Side-chain swaps in a nanobody against an Rv3235 family protein

The target is an Rv3235 family protein from Pseudoclavibacter alba.

Target sequence: MTRIAAMASRHAAASIAATERAATLPNPEPLAGNLGRSIIEVLAGVRDIDNLARWLSDEVYRHLLARTQYESRARRARRLVIRRPNVRHLGTRVQQLTPGIAECVVLLDMGTRVRAVALRLEWQSDRWRATSFHVL

Starting nanobody, numbered sequentially along the chain: QVQLQESGGGLVQPGGSLRLSCAASGSPLSSMPTGWYRQDPGKGRELVALIYDETFKVYAGSVKGRFTISRDNAKNTVYLEMSSLKPEDTAVYYCNAQPRFGSEDSDGFWGQGTQVTVSS

Here is the predicted structure of the unmutated complex.
Amino acid sequence: MTRIAAMASRHAAASIAATERAATLPNPEPLAGNLGRSIIEVLAGVRDIDNLARWLSDEVYRHLLARTQYESRARRARRLVIRRPNVRHLGTRVQQLTPGIAECVVLLDMGTRVRAVALRLEWQSDRWRATSFHVL
Amino acid sequence: QVQLQESGGGLVQPGGSLRLSCAASGSPLSSMPTGWYRQDPGKGRELVALIYDETFKVYAGSVKGRFTISRDNAKNTVYLEMSSLKPEDTAVYYCNAQPRFGSEDSDGFWGQGTQVTVSS
Repeated sequence: MTRIAAMASRHAAASIAATERAATLPNPEPLAGNLGRSIIEVLAGVRDIDNLARWLSDEVYRHLLARTQYESRARRARRLVIRRPNVRHLGTRVQQLTPGIAECVVLLDMGTRVRAVALRLEWQSDRWRATSFHVL
Repeated sequence: QVQLQESGGGLVQPGGSLRLSCAASGSPLSSMPTGWYRQDPGKGRELVALIYDETFKVYAGSVKGRFTISRDNAKNTVYLEMSSLKPEDTAVYYCNAQPRFGSEDSDGFWGQGTQVTVSS
């Protein structure tokens, strides 16, 4: 084996050995879909907001709680009964802005209309958390 | 504040094609998720297709591969291109546009409907 071939072999081995990967964050899409549905259920009064708490930033939690309380008061004022909405997931689009930030849109079929839940998910320490939401 | 006018329905043979149009006035459809629903007599409306934006479109399973939703922003019109039509596609087709940033209790805007009949 010539010296040139031996040097090329060593460089190839070093190149292969140097390929350790940056950690890949978990796919946010399943969480986005589940959160989108769950947010609708919380607003409807059929899901406890604390089921979602570990996936929400403090600001989103407070916002969702306040909105849930407002919706509950509005239903009581109108003498409406609490009903589980018939929600079917149609699709979730995820746009990763950077490895730790995803803008998501969750489309949900409510029977006679489609609703959208827009989410911003950010990786915070050990999990994705929603740092904003909007129901359309 | 938004008015929707559907057109393009009619009678067609099985395997045929139609193009439905939903022309809007009052506000741009580019800012509103817009969808096509259909309704059989005595039943509720079901979603056929929806365009959320240029990169996010959804279809009912029964029409995937046969129907295509699109939007022409210059004409403020959403289209439903229907091909390989079947008798079970017979229905009144309605256009619905929903404000992206409105009250969650908003019902959105509905057209009056256009009849599609697929029959030999």

All structures and effects on binding described here come from computational prediction, not from experiment.

The first trial makes the binder swaps Leu50Tyr, Phe56Ile and Glu104Asp. In CDR2, Leu50 rests on target Val114, and Phe56 covers target Gly91, Thr92, Arg93, Val105 and Leu107. In CDR3, Glu104 pairs with target Arg67 but lies near the like-charged Glu71. The variant's predicted affinity falls sharply. No reliable pose emerges, perhaps because two hydrophobic contacts are reshaped at once.

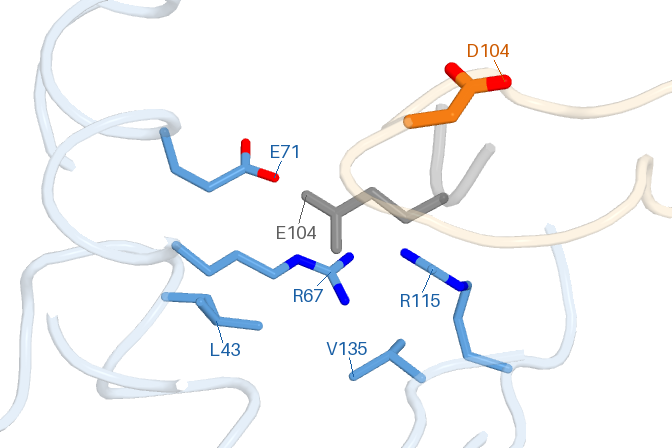
Glu104Asp near target Arg67, Glu71 and Arg115, with the old side chain gray, the new one orange and target residues blue. Here and below, any dashes link polar atoms that lie close in one sampled model; the text follows the consensus of the predictions, so the two can differ.

Trial 2 returns to the start with Thr34Val, Tyr52Phe, Glu104Asp and Ser106Asp. Thr34 has no stable contact, Tyr52 lies against target Val105, Leu107, Ala116 and Leu136, and Ser106 makes a backbone hydrogen bond with target Arg113. These swaps are predicted to strengthen binding, and the variant becomes the parent sequence. Phe52 keeps all but the Leu136 contact, while Asp104 forms a salt bridge with target Arg115 and a backbone hydrogen bond with Thr112. Val34 makes no stable contact, and Asp106 only grazes Arg113. A less polar ring and a better placed acid may both help.

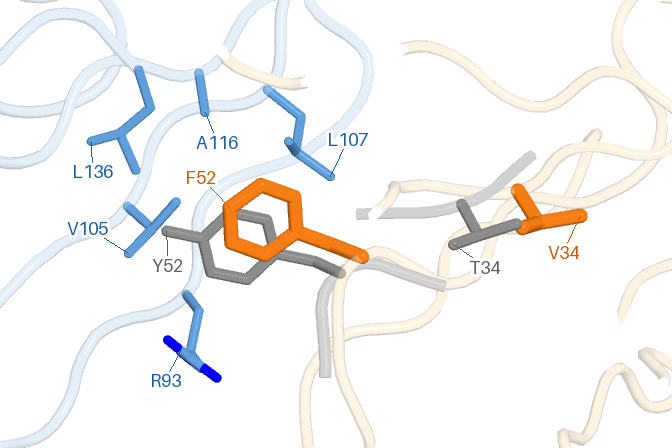
Tyr52Phe and Thr34Val, with target Val105, Leu107, Ala116 and Leu136.

Trial 3 combines Phe56Ala with Gly102Arg and Ser103Met, where the old CDR3 residues make backbone hydrogen bonds with target Arg115 and Arg113, respectively. The binder is expected to hold the target far less firmly. It has no dependable pose. Alanine cannot cover the phenylalanine's patch, and the new arginine may repel those of the target.

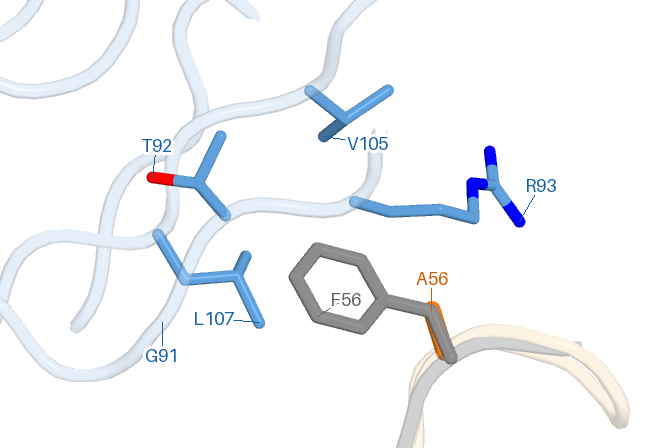
Phe56Ala laid onto the earlier pose, by target Gly91, Arg93 and Leu107.

Trial 4 tests Pro99Arg and Phe101Tyr. Pro99 has a backbone hydrogen bond with target Arg113, and Phe101 brushes Arg115. Predicted affinity is essentially unaltered, and the parent sequence stays. Arg99 preserves the bond, which plausibly needs no particular side chain, and Tyr101 reaches target Leu136 without evident benefit.

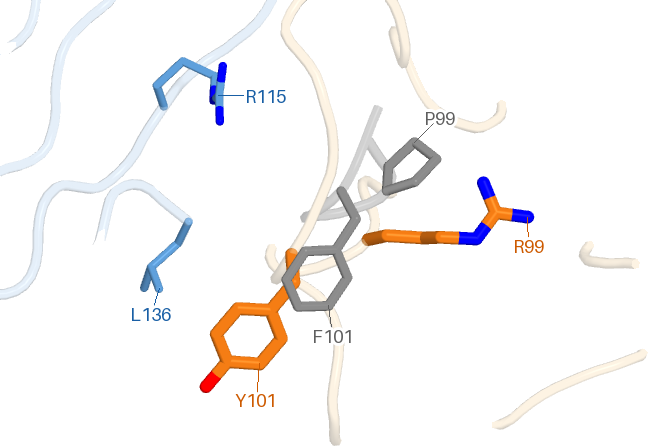
Phe101Tyr and Pro99Arg, with target Arg115 and Leu136.

Trial 5 introduces Leu50Asn, Phe52Met, Phe56Trp and Phe101Pro. The first three positions cover the target's strands from Gly91 to Ala116, while Phe101 is peripheral. Modelled affinity worsens greatly. The complex is not confidently placed, possibly because so much of the hydrophobic face changes in shape or polarity.

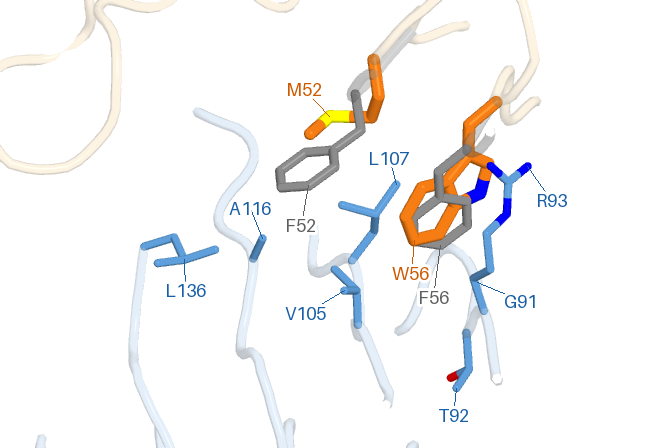
Phe56Trp and Phe52Met, with target Arg93, Val105, Leu107 and Ala116.

Trial 6 revisits Pro99Arg, now with Arg100Leu and Phe101Gly. Arg100 lightly touches target Arg113, Arg115 and Leu136, and Phe101 only Arg115. The combination boosts predicted affinity and becomes the parent sequence. Arg99 retains the backbone bond to Arg113, while Leu100 and Gly101 make only faint contacts. These explain little, though removing Arg100 may ease repulsion from the target's arginines.

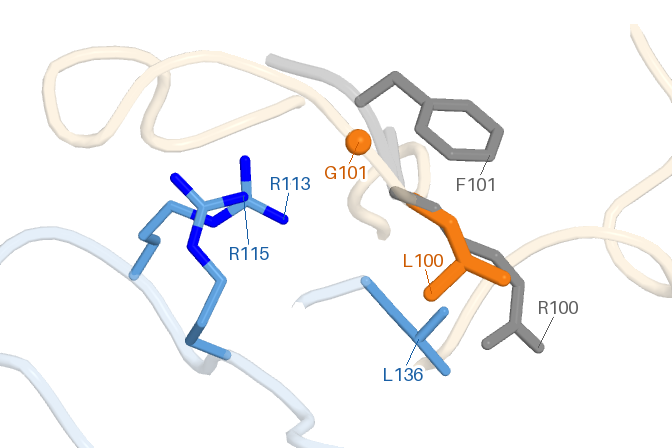
Arg100Leu and Phe101Gly beside target Arg113, Arg115 and Leu136.

Trial 7 pairs Pro33Ile, at a CDR1 position with no stable contact, with Ser103Pro, at one whose backbone bond is with target Arg113. The variant's computed affinity increases, making it the new parent sequence. Ile33 now meets target Val114 and binder Asp107 settles against Thr112, although Pro103 loses its hydrogen bond and Asp104 loses the one to Thr112. Added hydrophobic burial and a stiffer CDR3 may outweigh these losses.

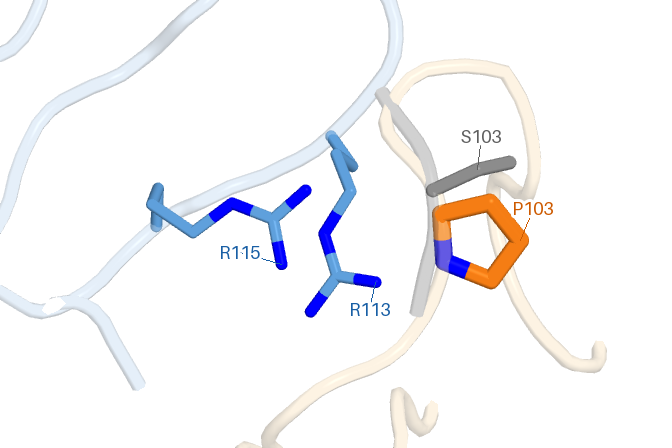
Ser103Pro beside target Arg113 and Arg115.

Trial 8 makes Phe52Tyr, Asp53Asn, Phe56Asp and Gln98Glu. Both phenylalanines lie on target Val105 and Leu107, Asp53 pairs with target Arg93, and Gln98 rests on Arg113 while hydrogen bonding to the Val114 backbone. The swaps are predicted to weaken binding severely. No credible pose remains, and a charge on the hydrophobic patch and a neutralized salt bridge are both plausible causes.

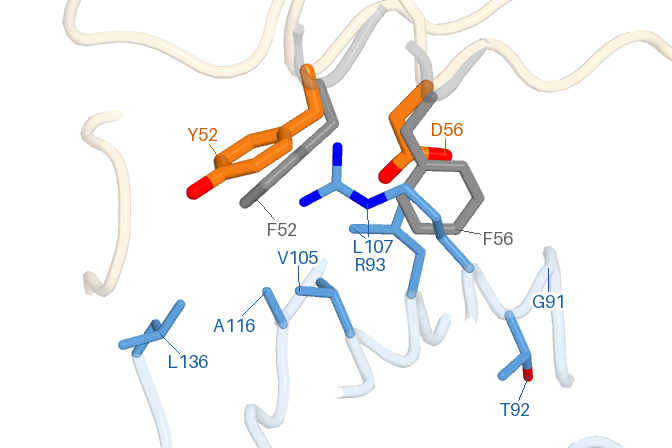
Phe56Asp and Phe52Tyr laid onto the earlier pose, by target Arg93, Val105 and Leu107.

Trial 9 enlarges the same Arg93 partner and the neighboring ring through Asp53Glu and Phe56Trp. The modelled binder holds the target much less firmly. Trp56 covers the same target residues, but Glu53 has no stable contact, binder Phe52 loses Val105, and the backbone bond to Arg113 passes from Gly102 to Gly101. The larger side chains may disturb a close fit.

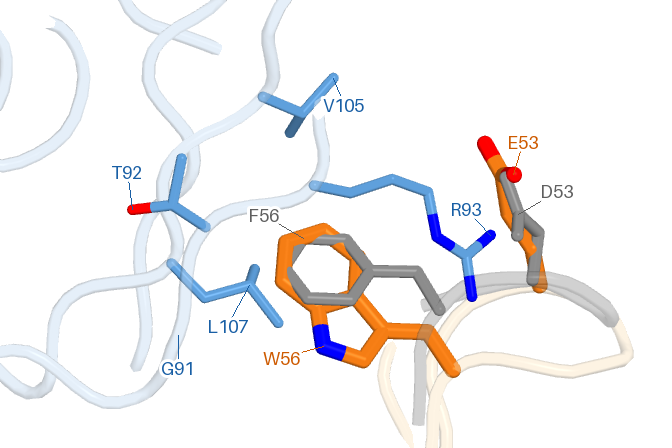
Phe56Trp and Asp53Glu, with target Arg93, Val105 and Leu107.

Trial 10 tests Asp105Glu and Asp106Trp. Binder Asp105 skims target Arg78 and Thr112, and Asp106 skims Thr112 and Arg113. Predicted affinity is compromised. Glu105 gains a salt bridge with Arg78, but Trp106 finds little to touch, and the Arg113 bond again moves to Gly101. An exposed salt bridge may be too weak to offset a rearranged loop.

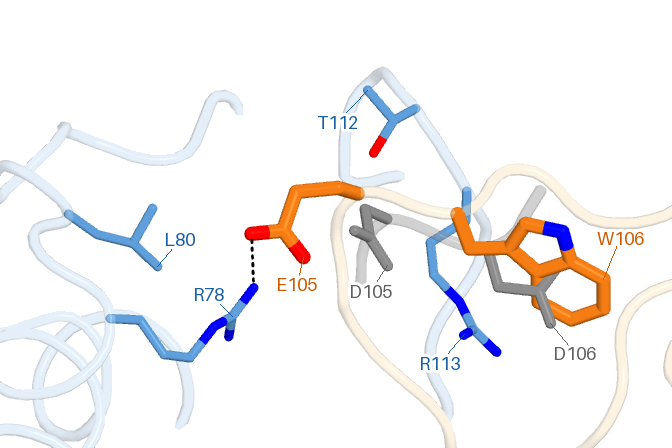
Asp105Glu and Asp106Trp near target Arg78, Thr112 and Arg113.

Trial 11 introduces Gly102Lys, Pro103Ile and Asp105Arg. Gly102 makes backbone hydrogen bonds with target Arg113 and Arg115, whereas the other two touch only lightly. Computed affinity worsens markedly. The pose shifts, bringing Ile103 onto target Glu59 and Val60 and costing the binder contacts with Val114, Ala116 and Arg113. Added positive charge probably suits this arginine-rich surface poorly.

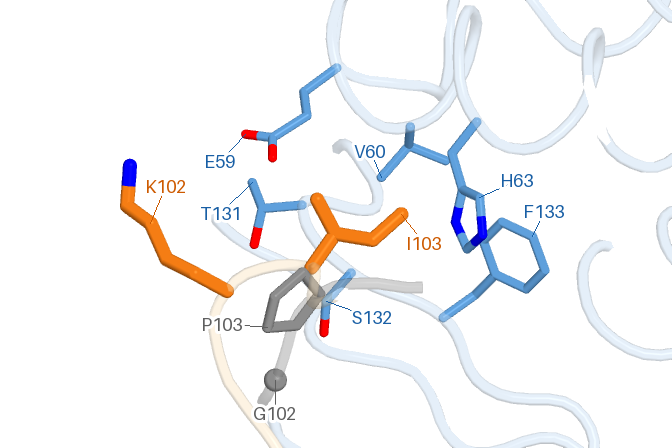
Pro103Ile and Gly102Lys, the old binder laid onto the new pose, near target Glu59, Val60 and Thr131.

Trial 12 places acids at two of those positions with Gly102Asp and Asp105Glu. The pair lowers predicted affinity. Both make backbone bonds with target Arg113, but position 102 loses Arg115, as does the Asp104 salt bridge, and Gln98 replaces Ile33 against Val114. Even with a complementary charge, a side chain at 102 may distort the loop.

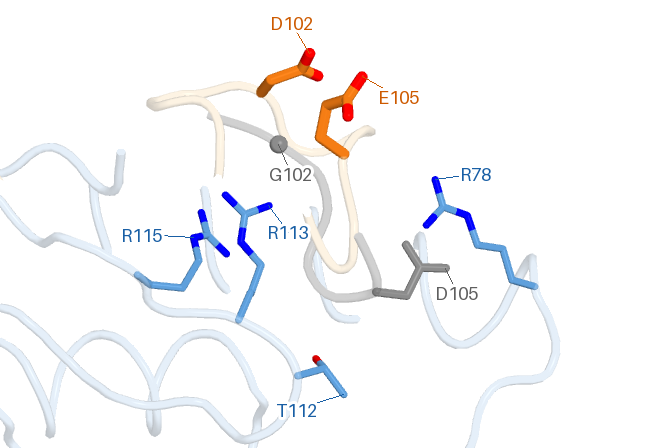
Gly102Asp and Asp105Glu near target Arg78, Arg113 and Arg115.

Trial 13 combines Ile33Leu, Phe56Ile, Gly102Val and Pro103Ser, altering the contacts with target Val114, the Gly91 to Arg93 strand, and Arg113 and Arg115. The variant's expected affinity drops steeply. With no trustworthy pose the cause is unclear, but a branched side chain may substitute poorly for either a flat ring or glycine.

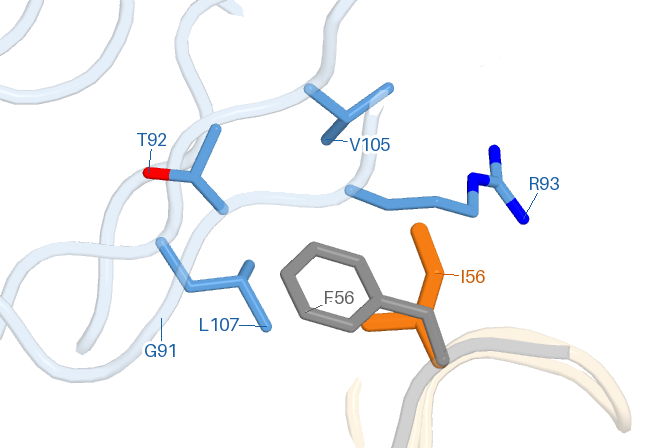
Phe56Ile laid onto the earlier pose, by target Gly91, Arg93 and Leu107.

Trial 14 makes Asp53Gln, Thr55Tyr and Phe56Tyr. All three old residues engage target Arg93, through a salt bridge, a hydrogen bond and packing, respectively. The swaps are predicted to weaken binding greatly. Tyr56 keeps the packing and adds hydrogen bonds to the target backbone at Gly91 and Thr92, but Gln53 and Tyr55 give up the polar bonds to Arg93, which likely matter more.

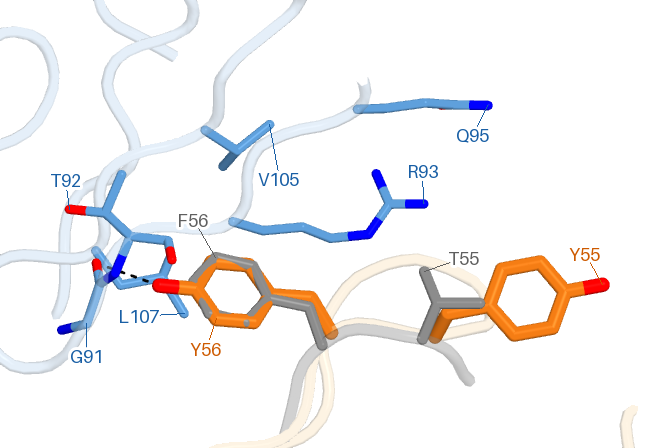
Phe56Tyr and Thr55Tyr, with target Gly91, Thr92 and Arg93.

Trial 15 applies Gly102Val and Asp104Tyr to the residues that bond with target Arg115. The binder is expected to hold the target less firmly. Val102 merely brushes Arg113, Tyr104 brushes Glu71, and binder Asp107 leaves Thr112. Losing the hold on Arg115 is a likely reason.

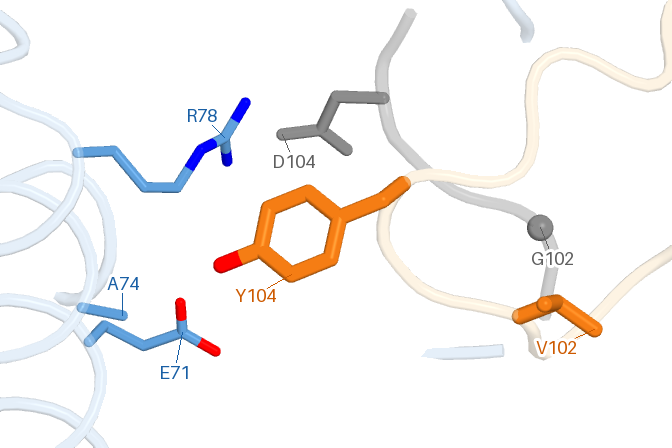
Asp104Tyr and Gly102Val, the old binder laid onto the new pose, near target Glu71, Ala74 and Arg78.

Trial 16 joins Phe56His and Gly102Asn, at the strand patch and the arginine pair, with Asp106Trp and Asp107Leu, both beside target Thr112. Predicted affinity is badly compromised. No reliable pose is found, perhaps because the ring becomes more polar while CDR3 loses its glycine at 102 and some negative charge.

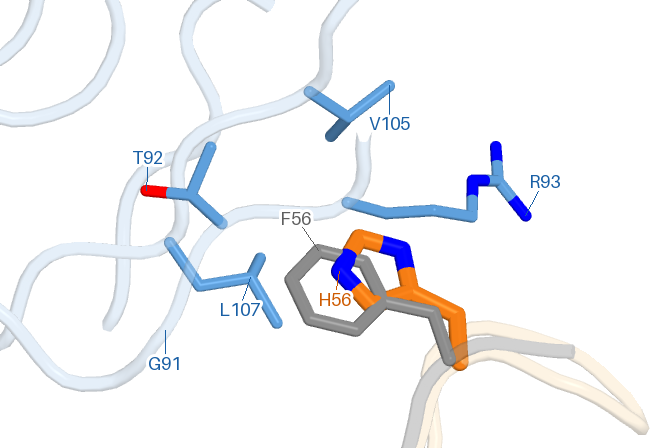
Phe56His laid onto the earlier pose, by target Arg93, Val105 and Leu107.

Trial 17 tests Leu50Tyr, Thr55Trp, Pro103Trp and Asp104Leu, whose old residues meet target Val114, Arg93, Arg113 and Arg115. Modelled affinity worsens sharply. In a shifted pose, Trp103 reaches target Tyr70 and Glu71, and Leu104 reaches Ile40, Leu43, Ala44 and Met110. These gains apparently cannot replace the Asp104 salt bridge and the hydrogen bonds lost from binder Thr55, Gln98, Arg99 and Gly102.

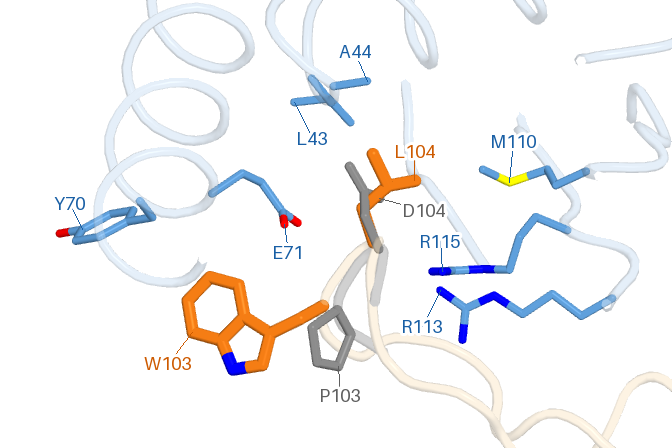
Asp104Leu and Pro103Trp, the old binder laid onto the new pose, near target Leu43, Tyr70 and Met110.

Trial 18 makes Phe52Tyr, Asp53Glu, Gly102Asn and Asp106Thr. Phe52 covers target Val105, Leu107, Ala116 and Leu136, Asp53 pairs with Arg93, Gly102 bonds with Arg113 and Arg115, and Asp106 is marginal. The set greatly reduces predicted affinity. Glu53 keeps the salt bridge, but Tyr52 sits loosely, Asn102 loses the backbone bonds, and binder Thr55 releases Arg93. Both loops seem to fit less closely.

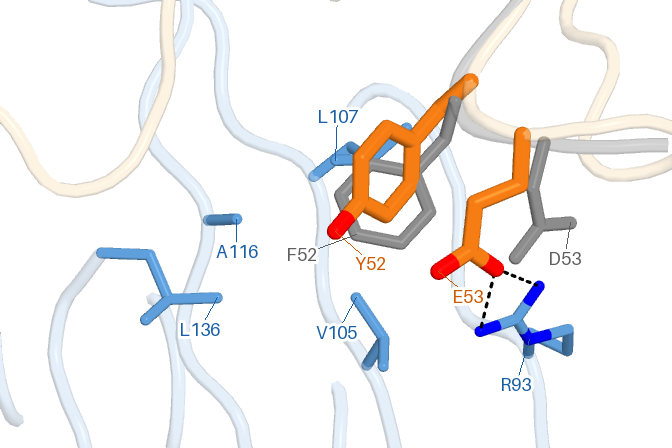
Phe52Tyr and Asp53Glu, with target Arg93, Val105, Leu107 and Leu136.

The best design overall is the parent sequence from trial 7, carrying Pro33Ile, Thr34Val, Tyr52Phe, Pro99Arg, Arg100Leu, Phe101Gly, Ser103Pro, Glu104Asp and Ser106Asp. It has a confidently modelled interface and is predicted to bind far better than the start.

Final sequence: QVQLQESGGGLVQPGGSLRLSCAASGSPLSSMIVGWYRQDPGKGRELVALIFDETFKVYAGSVKGRFTISRDNAKNTVYLEMSSLKPEDTAVYYCNAQRLGGPDDDDGFWGQGTQVTVSS

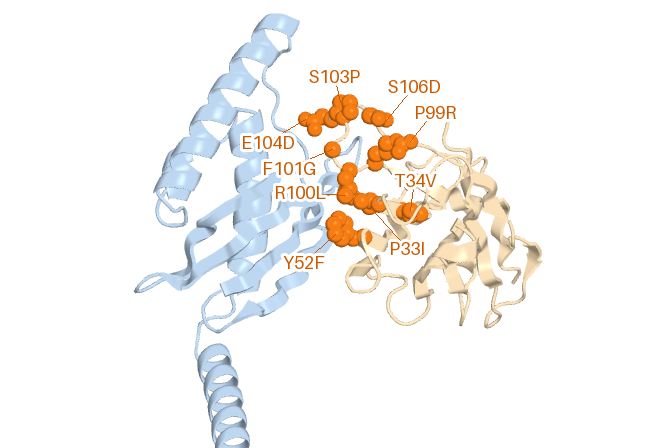
The final complex, with the target pale blue, the binder pale orange and side chains that differ from the start as orange spheres.

Because swaps always come in groups, each position's role is inferred. The predictions favor a close hydrophobic fit to the target's strands: binder Phe52 and Phe56 over Val105 and Leu107, Ile33 and Leu50 on Val114, and Leu47 and Val58 on Leu90. They also favor small polar partners for the target's arginines, with Asp53 and Thr55 at Arg93 and Asp104 at Arg115, supported by hydrogen bonds from Gln98 to Val114, Arg99 to Arg113, and Gly102 to Arg113 and Arg115. Every variant that replaces Phe56, Asp53 or Gly102 is predicted to bind less well. Those replacements are best avoided, as are added positive charge at binder positions 102 and 105 and bulky residues that gain new contacts at the cost of these bonds.